# Editing a nanobody against ferrous iron transport protein A

The target was ferrous iron transport protein A from Eubacteriales, and the binder was a nanobody.

Target sequence: MELGLDAMAPGQRGRIATLVGSGPMARRLGDLGFVQGTGITCLYRSPAGDPTAYGIRGTVIALRKQDAARVRVRL

Starting design: QVQLQESGGGLVQAGGSLRLSCAASGRTSGIVAMAWFRQTPGKEREFVAAIILSNDKTLYADSVKGRLTISRGNAKNTVSLQMNVLKPDDTAVYYCAALVIRRDDISAYWGQGTQVTVSS

Backbone model:
Amino acid sequence: MELGLDAMAPGQRGRIATLVGSGPMARRLGDLGFVQGTGITCLYRSPAGDPTAYGIRGTVIALRKQDAARVRVRL
Amino acid sequence: QVQLQESGGGLVQAGGSLRLSCAASGRTSGIVAMAWFRQTPGKEREFVAAIILSNDKTLYADSVKGRLTISRGNAKNTVSLQMNVLKPDDTAVYYCAALVIRRDDISAYWGQGTQVTVSS
């Protein structure tokens, strides 16, 4: 099952399928490890619904929904 | 600034148990979750377990589910990791992390780690 990273709920784990788009944010996400095959876990979503914290490559990265939506994940 | 101190690591035989503790100090307002990660030499640090402090919801990596348990400690902003039925593959440095929300941003703070060694 494939979905946008923004739709991933806390406790779900998956692997990065693709990173959509181009430009500075897409490059930054790629540098942080949002590339095909990388494991990712959704750790915490703010009560306001944004941002969401993810575990990736042994670090924790917080993303807002608009940036997370650039990333497709396979559960 | 949040400081984290891990304790409870050590050497244990396979099948044995250990209990790790982590205490957060400093500017601890805004801590929303605490977590354990672990790292073996030459590998990336990996997620182990997390607990959301508002409702005690827990999350676990598949590799540790059923054997490791994260829980709140007795002191504020303290968590424990109960480690049962330990395997040599559980040998790693275990790091505590705190997730802190401030003005709708989330940052992670990390401890220095505590060594767990499981001998066969």

Every structure and outcome here was computed, and none was measured in a lab. Residues are numbered sequentially along each chain, without an antibody numbering scheme.

The starting nanobody used both its framework and its CDR loops to cover a largely hydrophobic patch on the target's strands. Binder V32, I52 and I106 gathered around target Y44, binder F47 and L59 lay against target L43, and binder F37, L99, A108 and W110 surrounded target V60. Two framework residues, E44 and D62, formed salt bridges with target R57 and R13, respectively. Each mutant was made from, and compared with, the best design so far, called the parent.

1. L59F+D104L changed a CDR2 leucine that rested on target G11 and L43, and a CDR3 aspartate whose backbone hydrogen-bonded to target R64. Due to these edits, the predicted interaction was severely undermined. No reliable pose emerged, so neither edit could be singled out, though a rigid phenyl ring may have fitted poorly where leucine had sat.

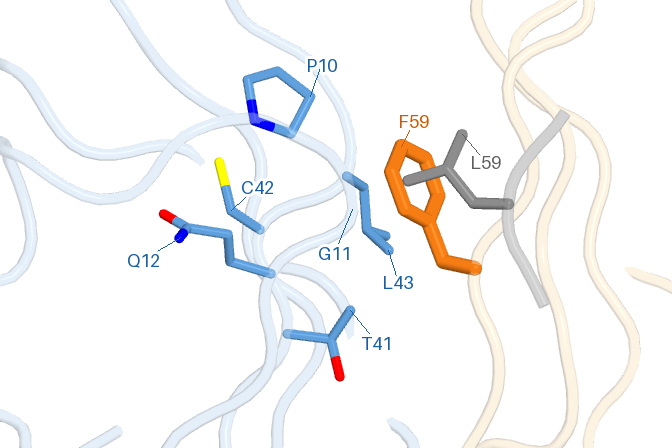
Binder edit L59F near target G11, T41 and L43, with the old side chain gray, the new one orange and target residues blue. Dashes in these pictures mark polar contacts in a single prediction; the discussion ignores those that don't recur across predictions.

2. V32W+D105I replaced the CDR1 valine against target Y44 and a CDR3 aspartate that only grazed target P51 and A62. Introducing the pair sharply lowered predicted affinity. The binder could not be placed with confidence. Tryptophan may have been too bulky for the space beside Y44.

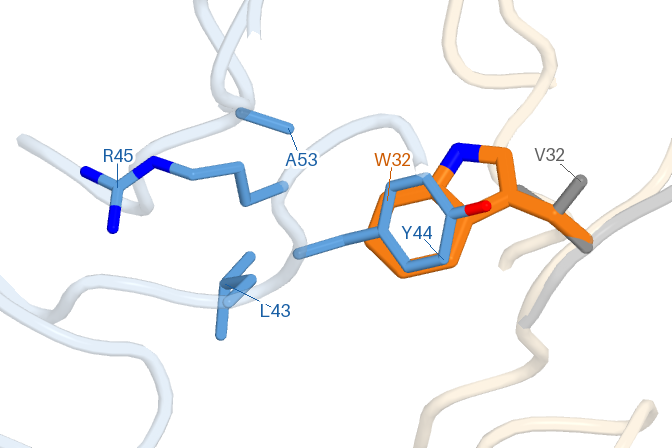
Binder edit V32W, laid onto the parent's pose, near target L43, Y44 and A53.

3. V32I+D104Q enlarged the valine on target Y44 by one carbon and removed the charge from the aspartate bonded to target R64. Modelled binding deteriorated. Binder I32 still met Y44, but Q104 lost the backbone hydrogen bond and merely brushed target P51. That loss may have contributed, as may the extra bulk at 32.

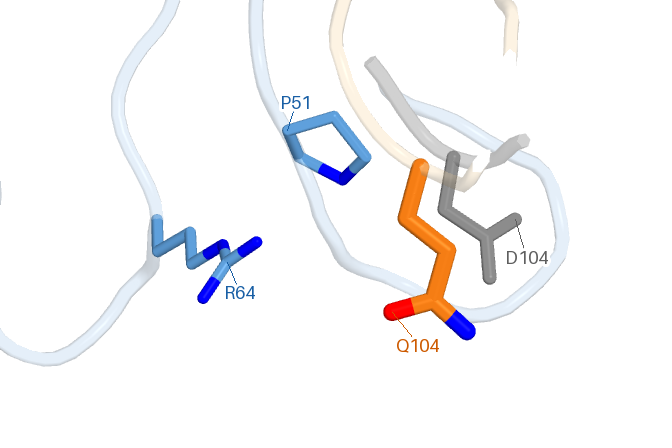
Binder edit D104Q with target P51 and R64.

4. V32M+D105G lengthened the side chain facing target Y44 and removed the one skimming target P51 and A62. The predicted binding outlook was strongly negative. There was no trustworthy pose to inspect. Methionine and glycine both add flexibility, which could have made the bound shape costlier to adopt.

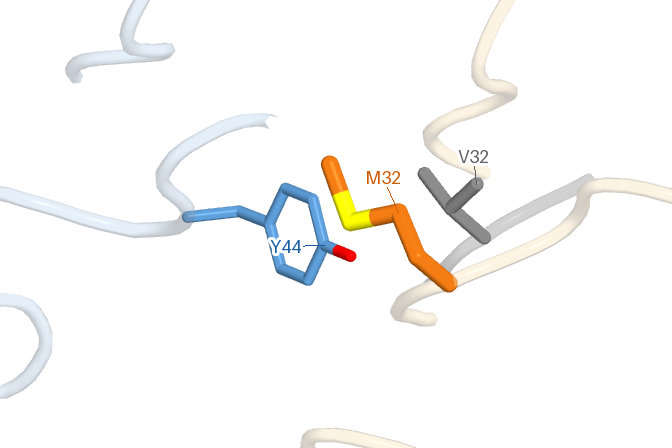
Binder edit V32M beside target Y44.

5. V32I+I106L altered two residues touching target Y44, with I106 in CDR3 also reaching target P51 and A53. With these edits, the binder's modelled hold loosened greatly, and its position became uncertain. V32I had kept a pose in mutant 3, which hinted that side-chain branching mattered at 106, although I106L was not tested alone.

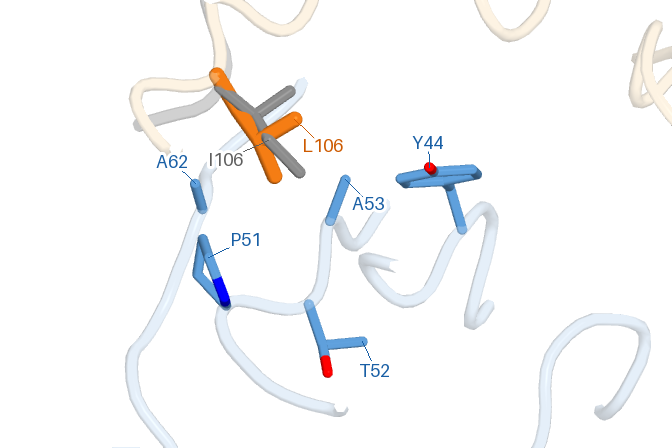
Binder edit I106L among target Y44, P51, A53 and A62.

6. V32I+D104S revisited the valine on target Y44 and shortened the aspartate whose backbone met target R64. Due to this pair, the computed interaction was weakened. Both contacts survived, and binder D105 even gained a salt bridge to R64, so the contacts did not explain the decline. V32I, shared with mutants 3 and 5, was a plausible suspect.

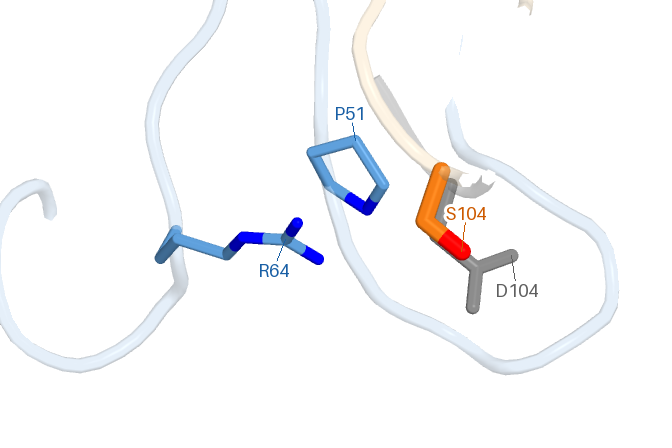
Binder edit D104S with target P51 and R64.

7. I52D+L59Q put polar groups at two CDR2 positions, the first touching target Y44 and the second target G11 and L43. Introducing them cut predicted affinity steeply, leaving no dependable pose. Burying a carboxylate and an amide against nonpolar surface probably cost them their bonds to water without offering replacements.

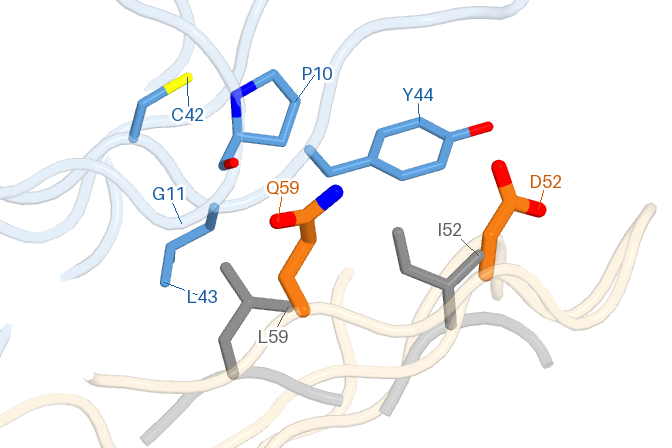
Binder edits I52D+L59Q near target G11, L43 and Y44.

8. I52V+L59I kept those same positions hydrophobic, trimming the side chain on target Y44 and moving the branch point of the one on target G11 and L43. Predicted binding improved, and this mutant became the parent. Both residues kept their partners. Binder L99 gained contact with target L43, while binder F47 and W110 lost contact with target T41 and V60, respectively. The small changes in shape may have let the surfaces settle together better.

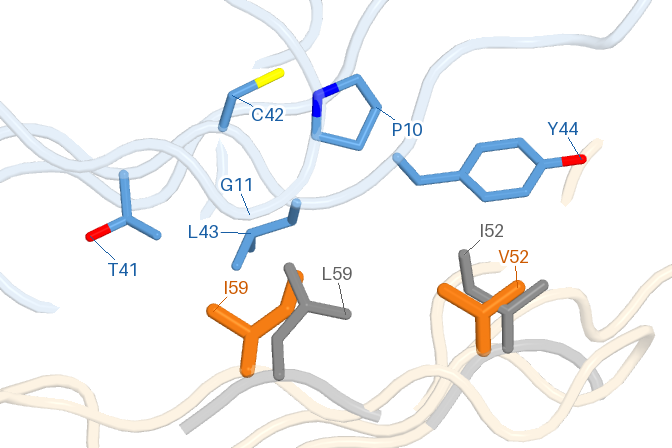
Binder edits I52V+L59I near target G11, L43 and Y44.

9. L99Y+I106M changed two CDR3 residues, the leucine spanning target L43 and V60 and the isoleucine against target Y44, P51 and A53. The computed outlook for binding was much poorer, and no convincing pose was found. Tyrosine's hydroxyl may have lacked a partner on this oily patch, or methionine may have been a poor match for isoleucine's shape.

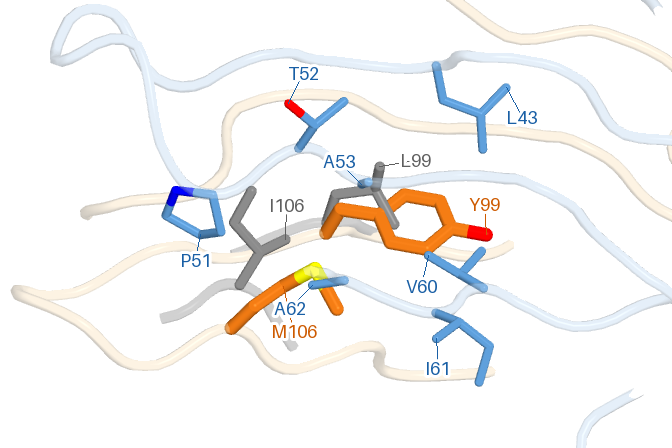
Binder edits L99Y+I106M, laid onto the parent's pose, near target L43, P51, A53 and V60.

10. I101L+D104G reshaped a CDR3 residue lying on target S46 and removed the side chain from the aspartate bonded to target R64. With these edits, the predicted hold tightened, and both were carried into the new parent. Binder L101 stayed on S46 and G104 kept the hydrogen bond, which needed only its backbone, while L99 lost touch with target L43. The contacts offered no clear reason for the gain, though glycine might have eased strain in the loop.

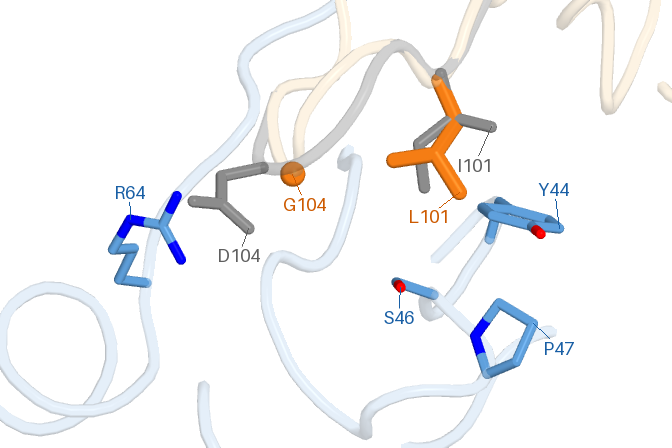
Binder edits I101L+D104G with target Y44, S46, P47 and R64.

11. L99R+D105L placed a charge where leucine touched target V60 and replaced an aspartate that, in this parent, formed a salt bridge with target R64. Due to the pair, the modelled interaction was badly undermined. The binder had no well-defined placement. Arginine was probably ill suited to the hydrophobic surface around V60, and leucine may not have made up for the salt bridge.

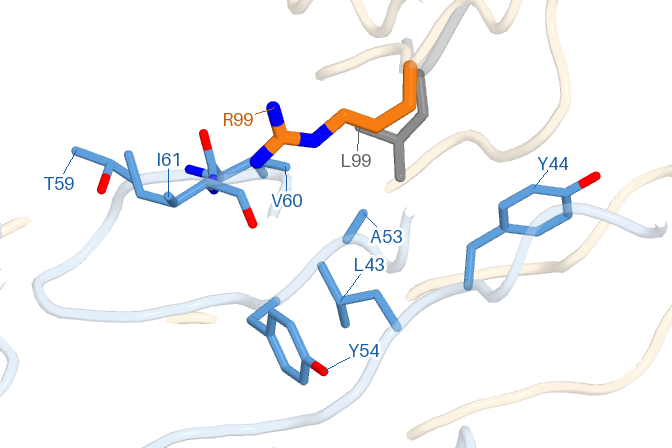
Binder edit L99R, laid onto the parent's pose, near target L43, Y44 and V60.

12. V52I+G104D restored two starting residues, replacing the valine on target Y44 and the glycine bonded to target R64. Introducing them kept predicted affinity about level, and the parent was retained. Binder I52 touched Y44, and D104 now made a salt bridge with R64. Binder K57 and L99 picked up target P10 and L43, respectively, while binder F37 lost target T59. Either both reversions mattered little or their effects cancelled.

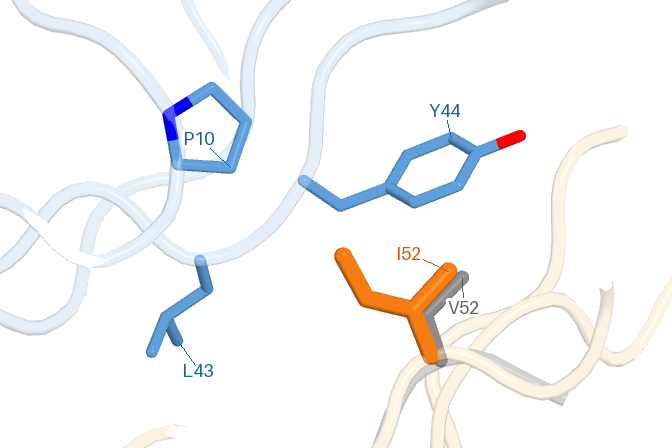
Binder edit V52I with target P10, L43 and Y44.

13. I59L+I106V returned leucine to the site on target G11 and L43 and shortened the isoleucine against target Y44, P51 and A53. Computed binding deteriorated sharply. Binder L59 kept its partners, but V106 reached only Y44. Binder F37 and L101 also parted from target T59 and S46, respectively. Valine was probably too short to fill the site, although I59L could have shared the blame.

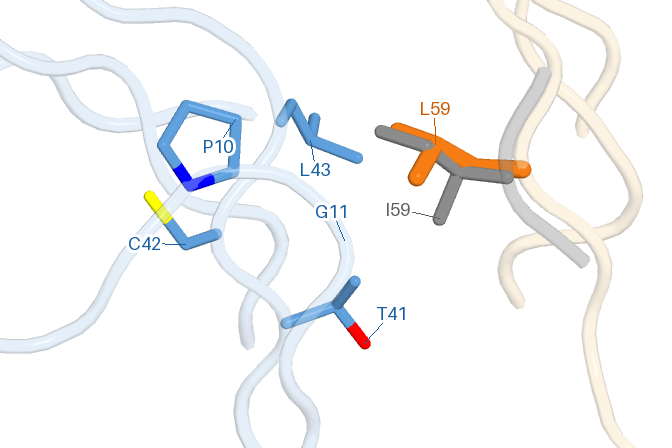
Binder edit I59L near target P10, G11 and L43.

14. V32M+I59L combined a longer residue in place of the valine on target Y44 with the same reversion beside target G11 and L43. The predicted outlook was decidedly negative. Both new residues kept those contacts, but binder F37, E44 and L101 lost their packing against target T59, R57 and S46, respectively. Such scattered losses suggested that the whole binder had shifted, through either edit or both.

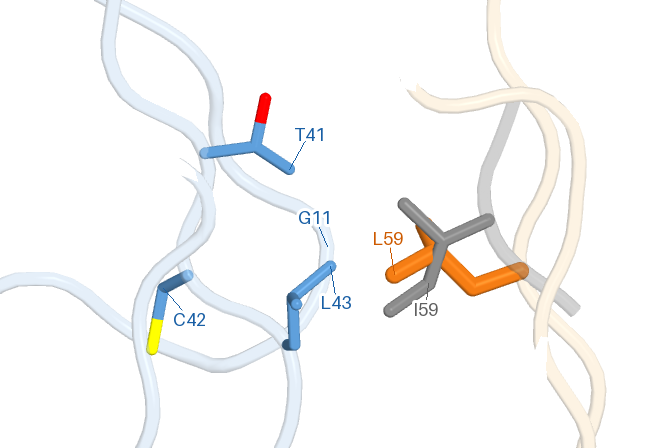
Binder edit I59L near target G11, T41, C42 and L43.

15. L99F+G104R swapped the leucine on target V60 for an aromatic ring and the glycine bonded to target R64 for arginine. With these edits, the modelled hold was essentially unchanged, so the parent stayed. Binder F99 spread over target L43, Y44 and V60, and R104 lay against R64, bringing two positive charges close. Binder L101 gained target P51, but the framework lost packing at target G58 and T59. The broader hydrophobic contact may have been offset by repulsion and those losses.

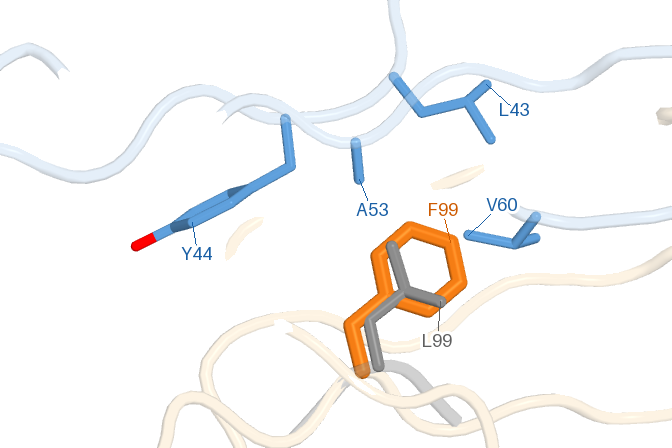
Binder edit L99F among target L43, Y44, A53 and V60.

16. A33M+D105W enlarged a CDR1 alanine that had no consistent target contact and replaced the aspartate salt-bridged to target R64. Due to these edits, the predicted interaction was reinforced, and both were kept. Binder M33 reached target L43 and Y44, while W105 lay across target P51, A62, L63 and R64. The newly covered surface probably outweighed losing the salt bridge and the contacts of binder F37 and I106 with target T59 and Y44, respectively. Neither edit could be credited alone.

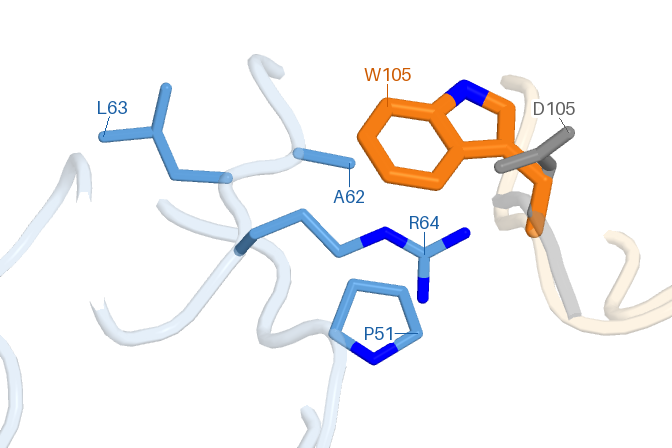
Binder edit D105W with target P51, A62, L63 and R64.

Mutant 16 was the best design overall, carrying A33M+I52V+L59I+I101L+D104G+D105W. Its interface was modelled with confidence, and its predicted binding was far better than that of the starting design.

Final design: QVQLQESGGGLVQAGGSLRLSCAASGRTSGIVMMAWFRQTPGKEREFVAAIVLSNDKTIYADSVKGRLTISRGNAKNTVSLQMNVLKPDDTAVYYCAALVLRRGWISAYWGQGTQVTVSS

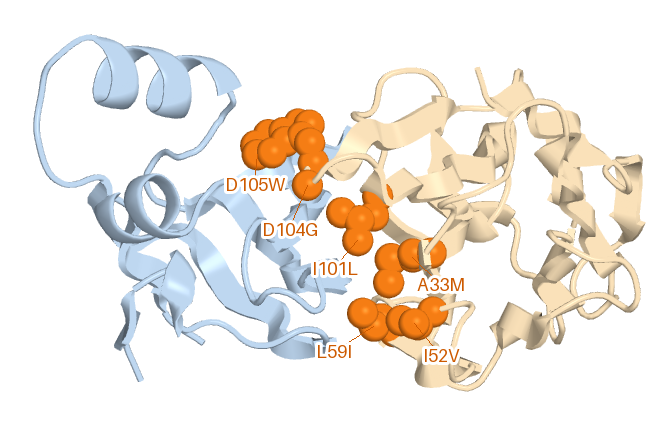
The final complex, with the target pale blue, the binder pale orange and side chains that differ from the start as orange spheres.

The predictions favored a binder that covered target L43, Y44 and V60 with closely fitting hydrophobic side chains. In the best design, that meant compact, branched residues at binder positions 32, 52, 59 and 106, and leucine at 99, where phenylalanine was also tolerated in one pairing. Binder L101 lay on target S46, and there was room for methionine at 33 together with tryptophan at 105. Position 104 could hold target R64 through its backbone alone. The framework supplied F37 and W110 on target V60, F47 on target L43, hydrogen bonds from R45 to target G58, and salt bridges to target R13 and R57.

Because edits came in pairs, the warnings for single positions are tentative. Every mutant that replaced binder V32 or I106 fared worse, as did every one that put something other than isoleucine at 59. The predictions favored keeping those three shapes and avoiding charged or polar groups at binder positions 52, 59 and 99.